The target is a DUF2917 domain-containing protein from Paracidovorax.

Target sequence: MQALQPSSAFSVECNTTSDATPPRLCLRHREDGDILLDLPGAVMEAQFEAVDGYLVFTTENTPYEEALHVHWIARDGRVLDAVELSAPYTPAIFANAVLAAPRTVRFTFFNDGRLWSVEVARTPRRQWHGPPYPARRRARWWRPGWLLIAVQ

Starting minibinder sequence: QKYFAGFSAKTLEELKEFKEAVEELKEEGDEEELEKLKEAIEERKEASKDNDELYRKYKAMLEIFEEVISQ

The predicted pose of the binder on its target:
Amino acid sequence: MQALQPSSAFSVECNTTSDATPPRLCLRHREDGDILLDLPGAVMEAQFEAVDGYLVFTTENTPYEEALHVHWIARDGRVLDAVELSAPYTPAIFANAVLAAPRTVRFTFFNDGRLWSVEVARTPRRQWHGPPYPARRRARWWRPGWLLIAVQ
Amino acid sequence: QKYFAGFSAKTLEELKEFKEAVEELKEEGDEEELEKLKEAIEERKEASKDNDELYRKYKAMLEIFEEVISQ
Repeated sequence: MQALQPSSAFSVECNTTSDATPPRLCLRHREDGDILLDLPGAVMEAQFEAVDGYLVFTTENTPYEEALHVHWIARDGRVLDAVELSAPYTPAIFANAVLAAPRTVRFTFFNDGRLWSVEVARTPRRQWHGPPYPARRRARWWRPGWLLIAVQ
Repeated sequence: QKYFAGFSAKTLEELKEFKEAVEELKEEGDEEELEKLKEAIEERKEASKDNDELYRKYKAMLEIFEEVISQ
């Protein structure tokens, strides 16, 4: 088992390519240039890695209505799971991120004192009730996922 | 199937994916997880009672669940 560690594996190559729709980030792997990620967001806030994947946090840089995107990515660049944390007309700042447990990142986001955490499971798990509001999975709620979201 | 009637193509695709997921879960033989899934659908249906389209979708999901379980 490998714990999450802070990572510098990916660098931002571009962060908006057209006049359409919400921002996108291109992240290129520094050591394997064939691995290129296309993720939602404008800012890469943090990245972590373990033997089995990468955990990447991005935001849209929309301070009056911010969204946090959390992706669990396989070592070969496939997106395995994704969660979005946002609420209508709600400002937020991704901050105070720490490794609170071997596979858990804890952070603050909304300006309300709540502590959020993301744990990466070793194998995907069924989560019939989904993450706490206003977090949402991007996959169907009945599909197994790696990202376990909690709030204190 | 009657429970597919009246939905958009996007929703029909979701319901078909859901049916496959229930079939897979049933084949695993985990009766406790099946019961938890049924309860989760029922809770979501109740929470959506003020949204006709969403309520109809969860009702269809329950019908799919019950059909697959009874096979």

All structures and binding outcomes here are computed predictions, and none comes from an experiment.

## Variant 1

The starting design is the first reference. In its helix 1, E14 rests against target R140 and E17 forms a salt bridge with it, while I41 in helix 2 touches target W141. What do E14Y, E17R and I41D do?

Result: A large predicted loss, with no reliable binding pose. E17R probably turns attraction to R140 into repulsion, and I41D puts a charge against an aromatic ring, though their effects cannot be separated.

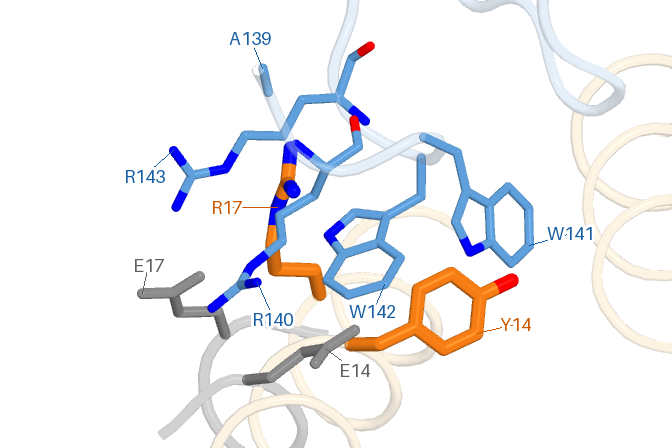
E17R and E14Y are overlaid on the reference pose, with old side chains gray, new ones orange, and target residues, including R140 and W142, blue. The close-ups each come from a single predicted structure, whose polar contacts are dashed; the discussion ignores those that don't recur across predictions.

## Variant 2

Binder F18 touches target W142, L25 lies against target R126 and W128, and I41 meets target W141. The binder's loop residue D30 has no lasting contact. How do F18L, L25F, D30M and I41L fare?

Result: A predicted gain, and this variant becomes the reference. L18, F25 and L41 keep their predecessors' partners, and M30 grazes R126. Elsewhere in the binder, E33 trades its hydrogen bond to W128 for packing, E28 loses its salt bridge to R126, and M61 leaves W141. The F25 ring may suit the flat faces of arginine and tryptophan, but no substitution is tested alone.

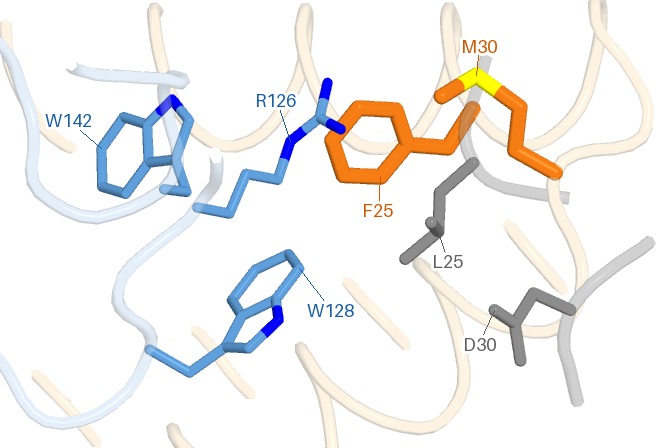
L25F and D30M are shown with target R126, W128 and W142.

## Variant 3

Binder M30 only brushes target R126, while K2 in a loop, T11 in helix 1 and F65 in helix 3 make no consistent contact. What follows from K2E, T11V, M30L and F65Y?

Result: Predicted binding is essentially unchanged, so the reference stays. L30 also brushes R126 and the others remain uninvolved, suggesting that these positions contribute little directly.

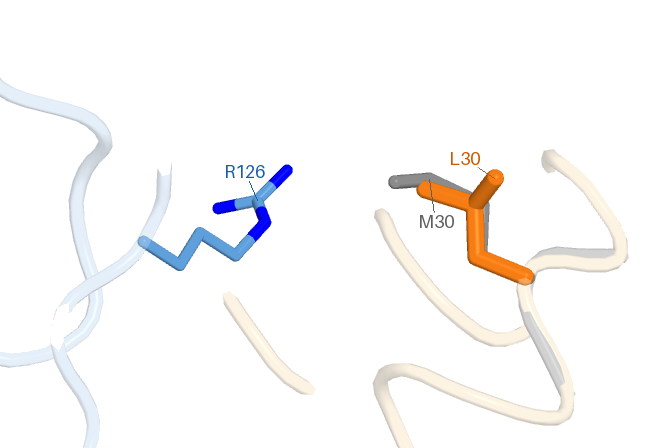
M30L is shown beside target R126.

## Variant 4

Binder E17 pairs with target R140. In helix 2, A40, L41 and R44 all touch target W141; A40 also meets target W128, whose backbone accepts a hydrogen bond from R44. What happens with E17K, A40R, L41A and R44H?

Result: The variant is predicted to bind far worse and cannot be placed reliably. Plausible causes include repulsion at 17, crowding at 40, a cavity at 41 and a histidine too short to reach the target backbone.

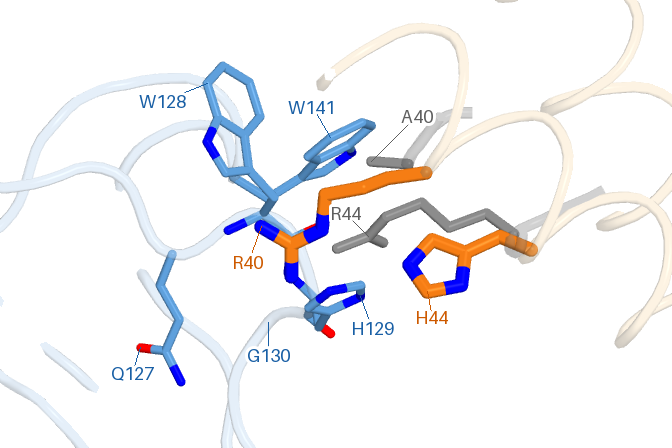
R44H and A40R are overlaid on the reference pose near target W128, H129 and W141.

## Variant 5

Binder E14 touches target R140 and W142, E17 pairs with R140, and both L37 and R44 engage target W128 and W141. What is the effect of E14Q, E17S, L37I and R44N?

Result: The predicted loss is large, and no dependable pose emerges. Removing both acids likely weakens attraction to R140, while asparagine lacks arginine's reach toward the W128 backbone.

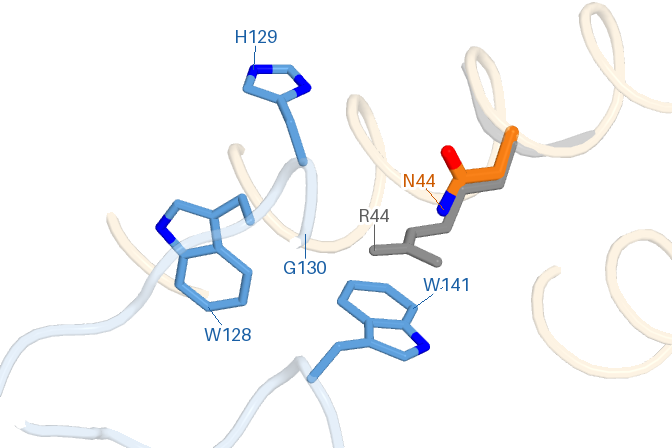
R44N is overlaid on the reference pose beside target W128, H129, G130 and W141.

## Variant 6

Binder F25 and E33 both lie against target R126 and W128, and L37 spans target W128 and W141. How do F25L, E33D and L37A compare with the reference?

Result: This combination is predicted to bind worse. D33 gains a salt bridge to R126 and still touches W128, but L25 only grazes R126 and A37 no longer reaches W141. The new charge pair apparently cannot make up for the lost hydrophobic packing.

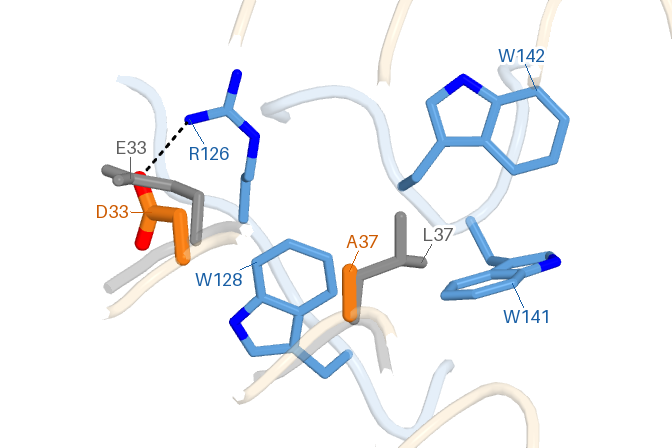
L37A and E33D are shown with target R126, W128, W141 and W142.

## Variant 7

Binder L37 contacts target W128 and W141, whereas K10 in helix 1 and E63 in helix 3 have no regular target partner. What comes of K10D, L37A and E63F?

Result: A large predicted loss, without a trustworthy pose. L37A probably removes useful packing, but variant 6 carries it with a milder loss. The contacts do not explain the difference.

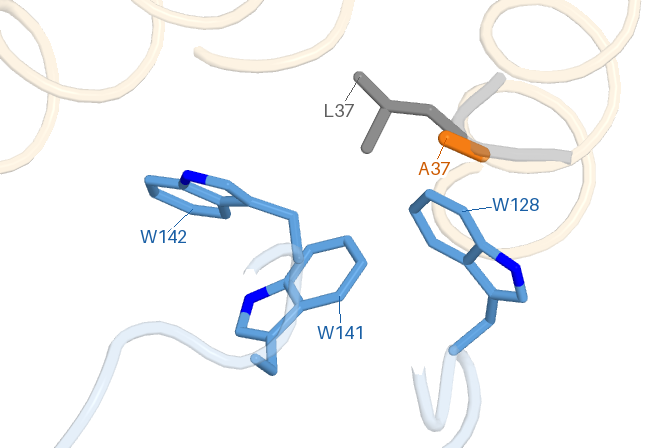
L37A is overlaid on the reference pose among target W128, W141 and W142.

## Variant 8

Along binder helix 2, K36 touches target W128, while L37 and R44 engage both W128 and target W141. What do K36N, L37Y and R44H bring?

Result: Binding is predicted to be much worse, and the pose is uncertain. A rigid tyrosine may fit poorly between the tryptophans, and histidine may forfeit the backbone hydrogen bond. The part played by K36N is not isolated.

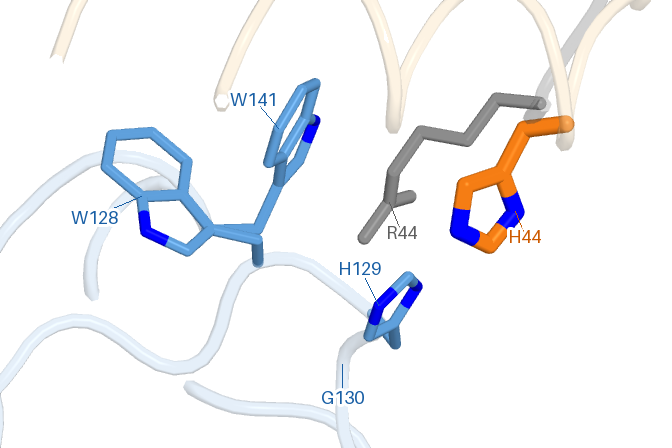
R44H is overlaid on the reference pose near target W128, H129 and W141.

## Variant 9

Binder L18 touches target W142, F25 meets target R126 and W128, and E43 hydrogen-bonds to target H129. F4, in a binder loop, has no stable contact. How does the design respond to F4L, L18F, F25W and E43G?

Result: It suffers a large predicted loss and has no convincing pose. Tryptophan may be too bulky at 25, and glycine removes the side chain that bonds to H129 and can loosen a helix. F18 is a weaker suspect, since the starting design accommodates it.

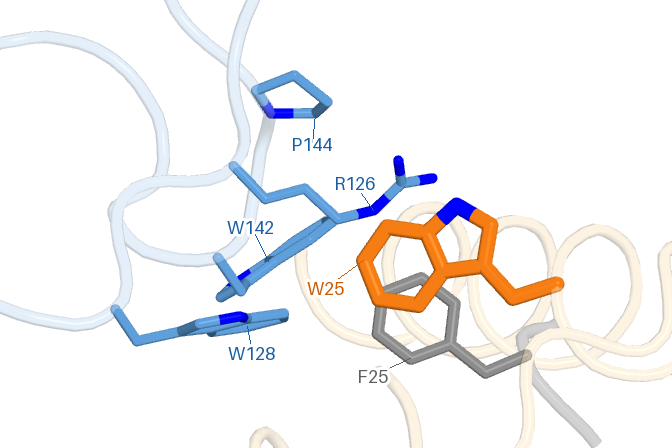
F25W is shown with target R126, W128, W142 and P144.

## Variant 10

Binder F25, K36 and R44 all engage target W128, with F25 also touching target R126 and R44 target W141. Where do F25V, K36D and R44E lead?

Result: To a large predicted loss and a shifted pose. V25 keeps only W128, and D36 and E44 lose regular contact. Binder E17, A21 and E43 also lose their links to target R140, W142 and H129, respectively. Glutamate cannot donate arginine's hydrogen bond, which may help unseat the binder.

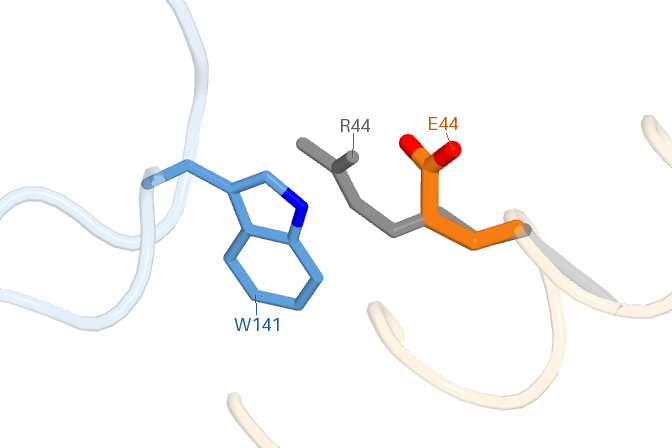
R44E is shown with target W141, the reference binder overlaid on the new pose.

## Variant 11

Binder E14 touches target R140 and W142, L18 touches W142, and R44 bonds to the target's W128 backbone while lying against W141. What do E14Q, L18Y and R44W change?

Result: The variant is predicted to bind far worse, with no well-defined placement. Tryptophan probably cannot reproduce arginine's flexible reach and bonding geometry, and tyrosine may bring a hydroxyl into a nonpolar contact.

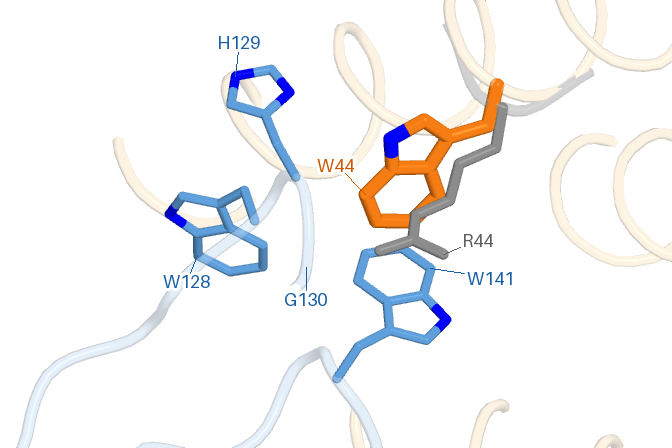
R44W is overlaid on the reference pose with target W128, H129, G130 and W141.

## Variant 12

Binder F25 and E33 contact target R126 and W128, L37 meets target W128 and W141, and E43 bonds to target H129. How do F25E, E33Q, L37V and E43H perform?

Result: A large loss is predicted, and the pose is unresolved. Although glutamate at 25 could in principle pair with R126, it and the shorter V37 likely strip nonpolar cover from W128.

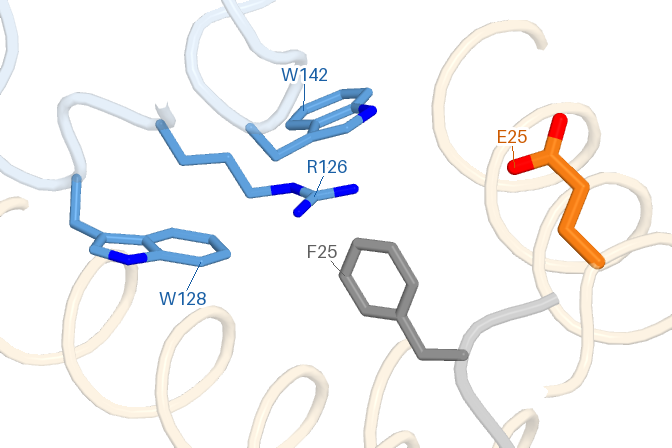
F25E is overlaid on the reference pose near target R126, W128 and W142.

## Variant 13

Binder E13 grazes target R140, L18 rests on target W142, and E33 lies against target R126 and W128. What happens with E13H, L18V and E33Q?

Result: Predicted binding is far worse. H13 still grazes R140 and V18 still touches W142, while Q33 keeps R126 but loses W128. Removing acids near target arginines may contribute, but the modest contact changes do not explain so large a loss.

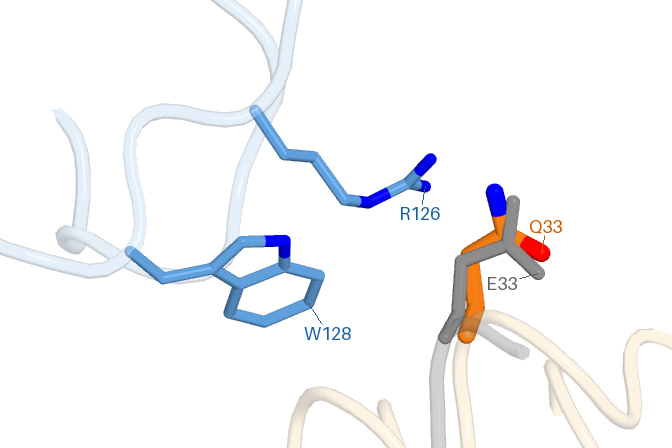
E33Q is shown beside target R126 and W128.

## Variant 14

Binder E17 pairs with target R140, E33 touches target R126 and W128, L41 meets target W141, and E43 bonds to target H129. What is the effect of E17K, E33L, L41H and E43I?

Result: A large predicted loss, leaving no credible pose. Losing these acids probably spoils the match to an arginine-bearing surface, and histidine offers W141 a more polar partner than leucine does.

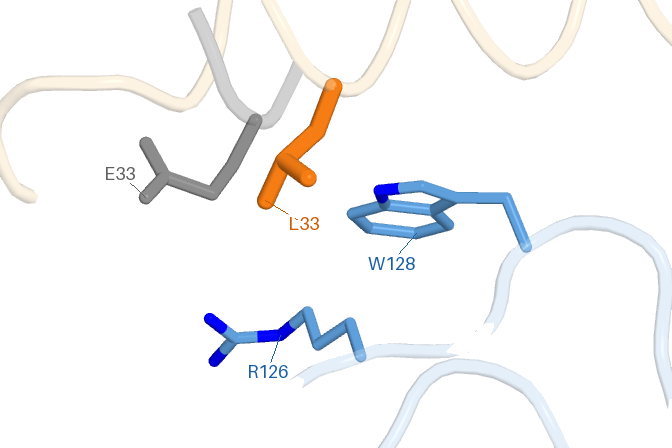
E33L is overlaid on the reference pose beside target R126 and W128.

## Variant 15

Binder L18 contacts target W142, K36 contacts target W128, and the small A40 sits against target W128 and W141. How do L18R, K36E and A40Q fare?

Result: This variant is predicted to bind much worse, and its placement is unreliable. Alanine may leave room for the tryptophans that glutamine would fill, while arginine at 18 puts a charge into a hydrophobic contact.

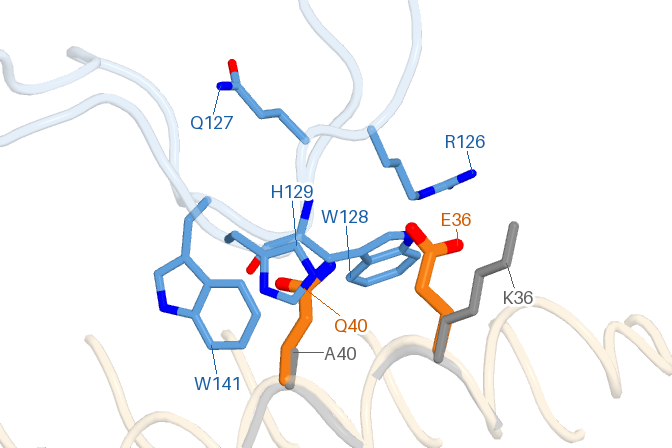
A40Q and K36E are overlaid on the reference pose near target R126, W128 and W141.

## Variant 16

Binder E13 brushes target R140, L41 and R44 lie against target W141, and R44 also bonds to the target's W128 backbone. What follows from E13K, L41R and R44L?

Result: The predicted loss is large, and the binder moves. None of the new side chains holds a contact, binder K36 leaves W128, and L37 leaves both W128 and W141. Swapping leucine and arginine preserves their combined charge, so exact placement appears to matter.

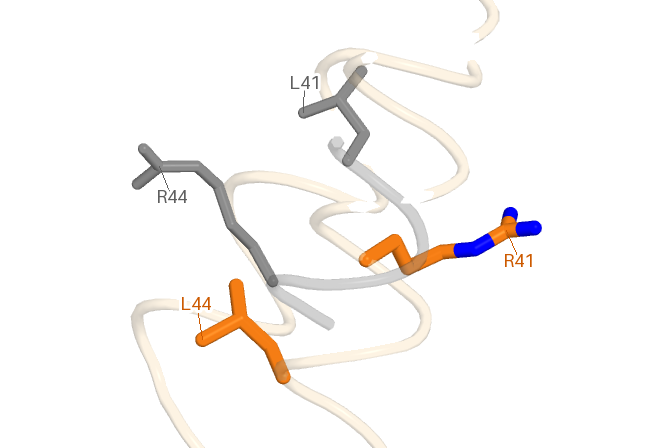
R44L and L41R are shown with the reference binder overlaid on the new pose and no target residue near enough to draw.

## Variant 17

Binder E13 grazes target R140, E17 forms a salt bridge with it, L18 touches target W142, and E43 bonds to target H129. What do E13D, E17I, L18E and E43D do?

Result: They give a large predicted loss, with no dependable pose. Positions 17 and 18 exchange chemical character, likely leaving R140 without its acid and W142 facing a charge. The shorter D43 may also fall short of H129.

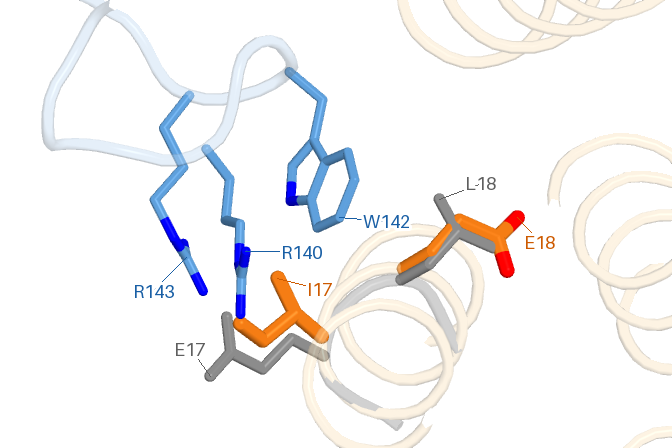
E17I and L18E are overlaid on the reference pose with target R140, W142 and R143.

## Variant 18

In binder helix 2, K36 touches target W128, L37 spans target W128 and W141, and L41 meets W141. What comes of K36N, L37M and L41I?

Result: The variant is predicted to bind better and becomes the reference. N36 keeps W128, I41 keeps W141, and M37 reaches target W142 as well as W128 and W141. Binder E17 also gains contact with W142. Flexible, unbranched methionine may fit among the rings better than leucine, although the gain belongs to the substitutions as a set.

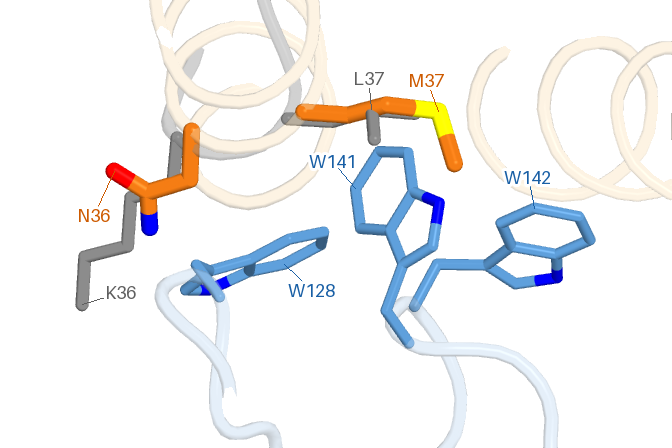
L37M and K36N are shown with target W128, W141 and W142.

## What the predictions favor

The best design is variant 18, which is predicted to bind far better than the start. It carries F18L, L25F and D30M from variant 2, plus K36N and L37M, with position 41 back to isoleucine.

Final sequence: QKYFAGFSAKTLEELKELKEAVEEFKEEGMEEELENMKEAIEERKEASKDNDELYRKYKAMLEIFEEVISQ

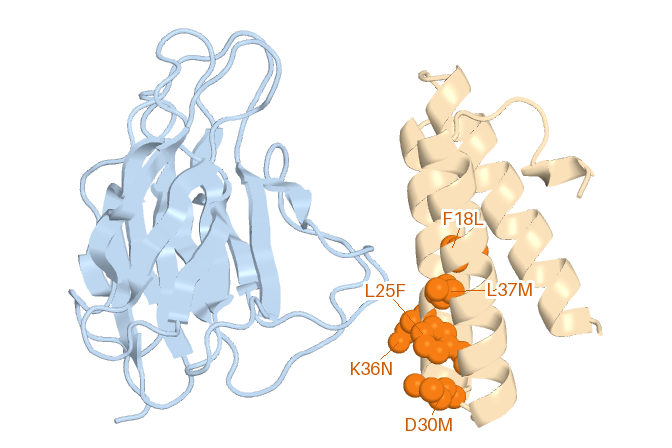
The final complex shows the target in pale blue and the binder in pale orange, with side chains that differ from the start as orange spheres.

The predictions favor a hydrophobic surface on binder helices 1 and 2 that cradles the target's loop tryptophans W128, W141 and W142. It has leucine at 18, phenylalanine at 25, flexible methionine at 37 and isoleucine or leucine at 41, with small alanines at 21 and 40. Polar binder residues surround it: E14 and E17 face target R140, E33 lies against target R126 and W128, N36 touches W128, E43 bonds to target H129, and R44 reaches the W128 backbone.

Predicted losses accompany every variant that replaces R44 or the glutamates at 14, 17, 33 and 43. The predictions also argue against charges at 18, 25 or 41, bulk at 40, and short, beta-branched or aromatic side chains at 37. Because the substitutions always come in groups, each preference for a single position remains an inference.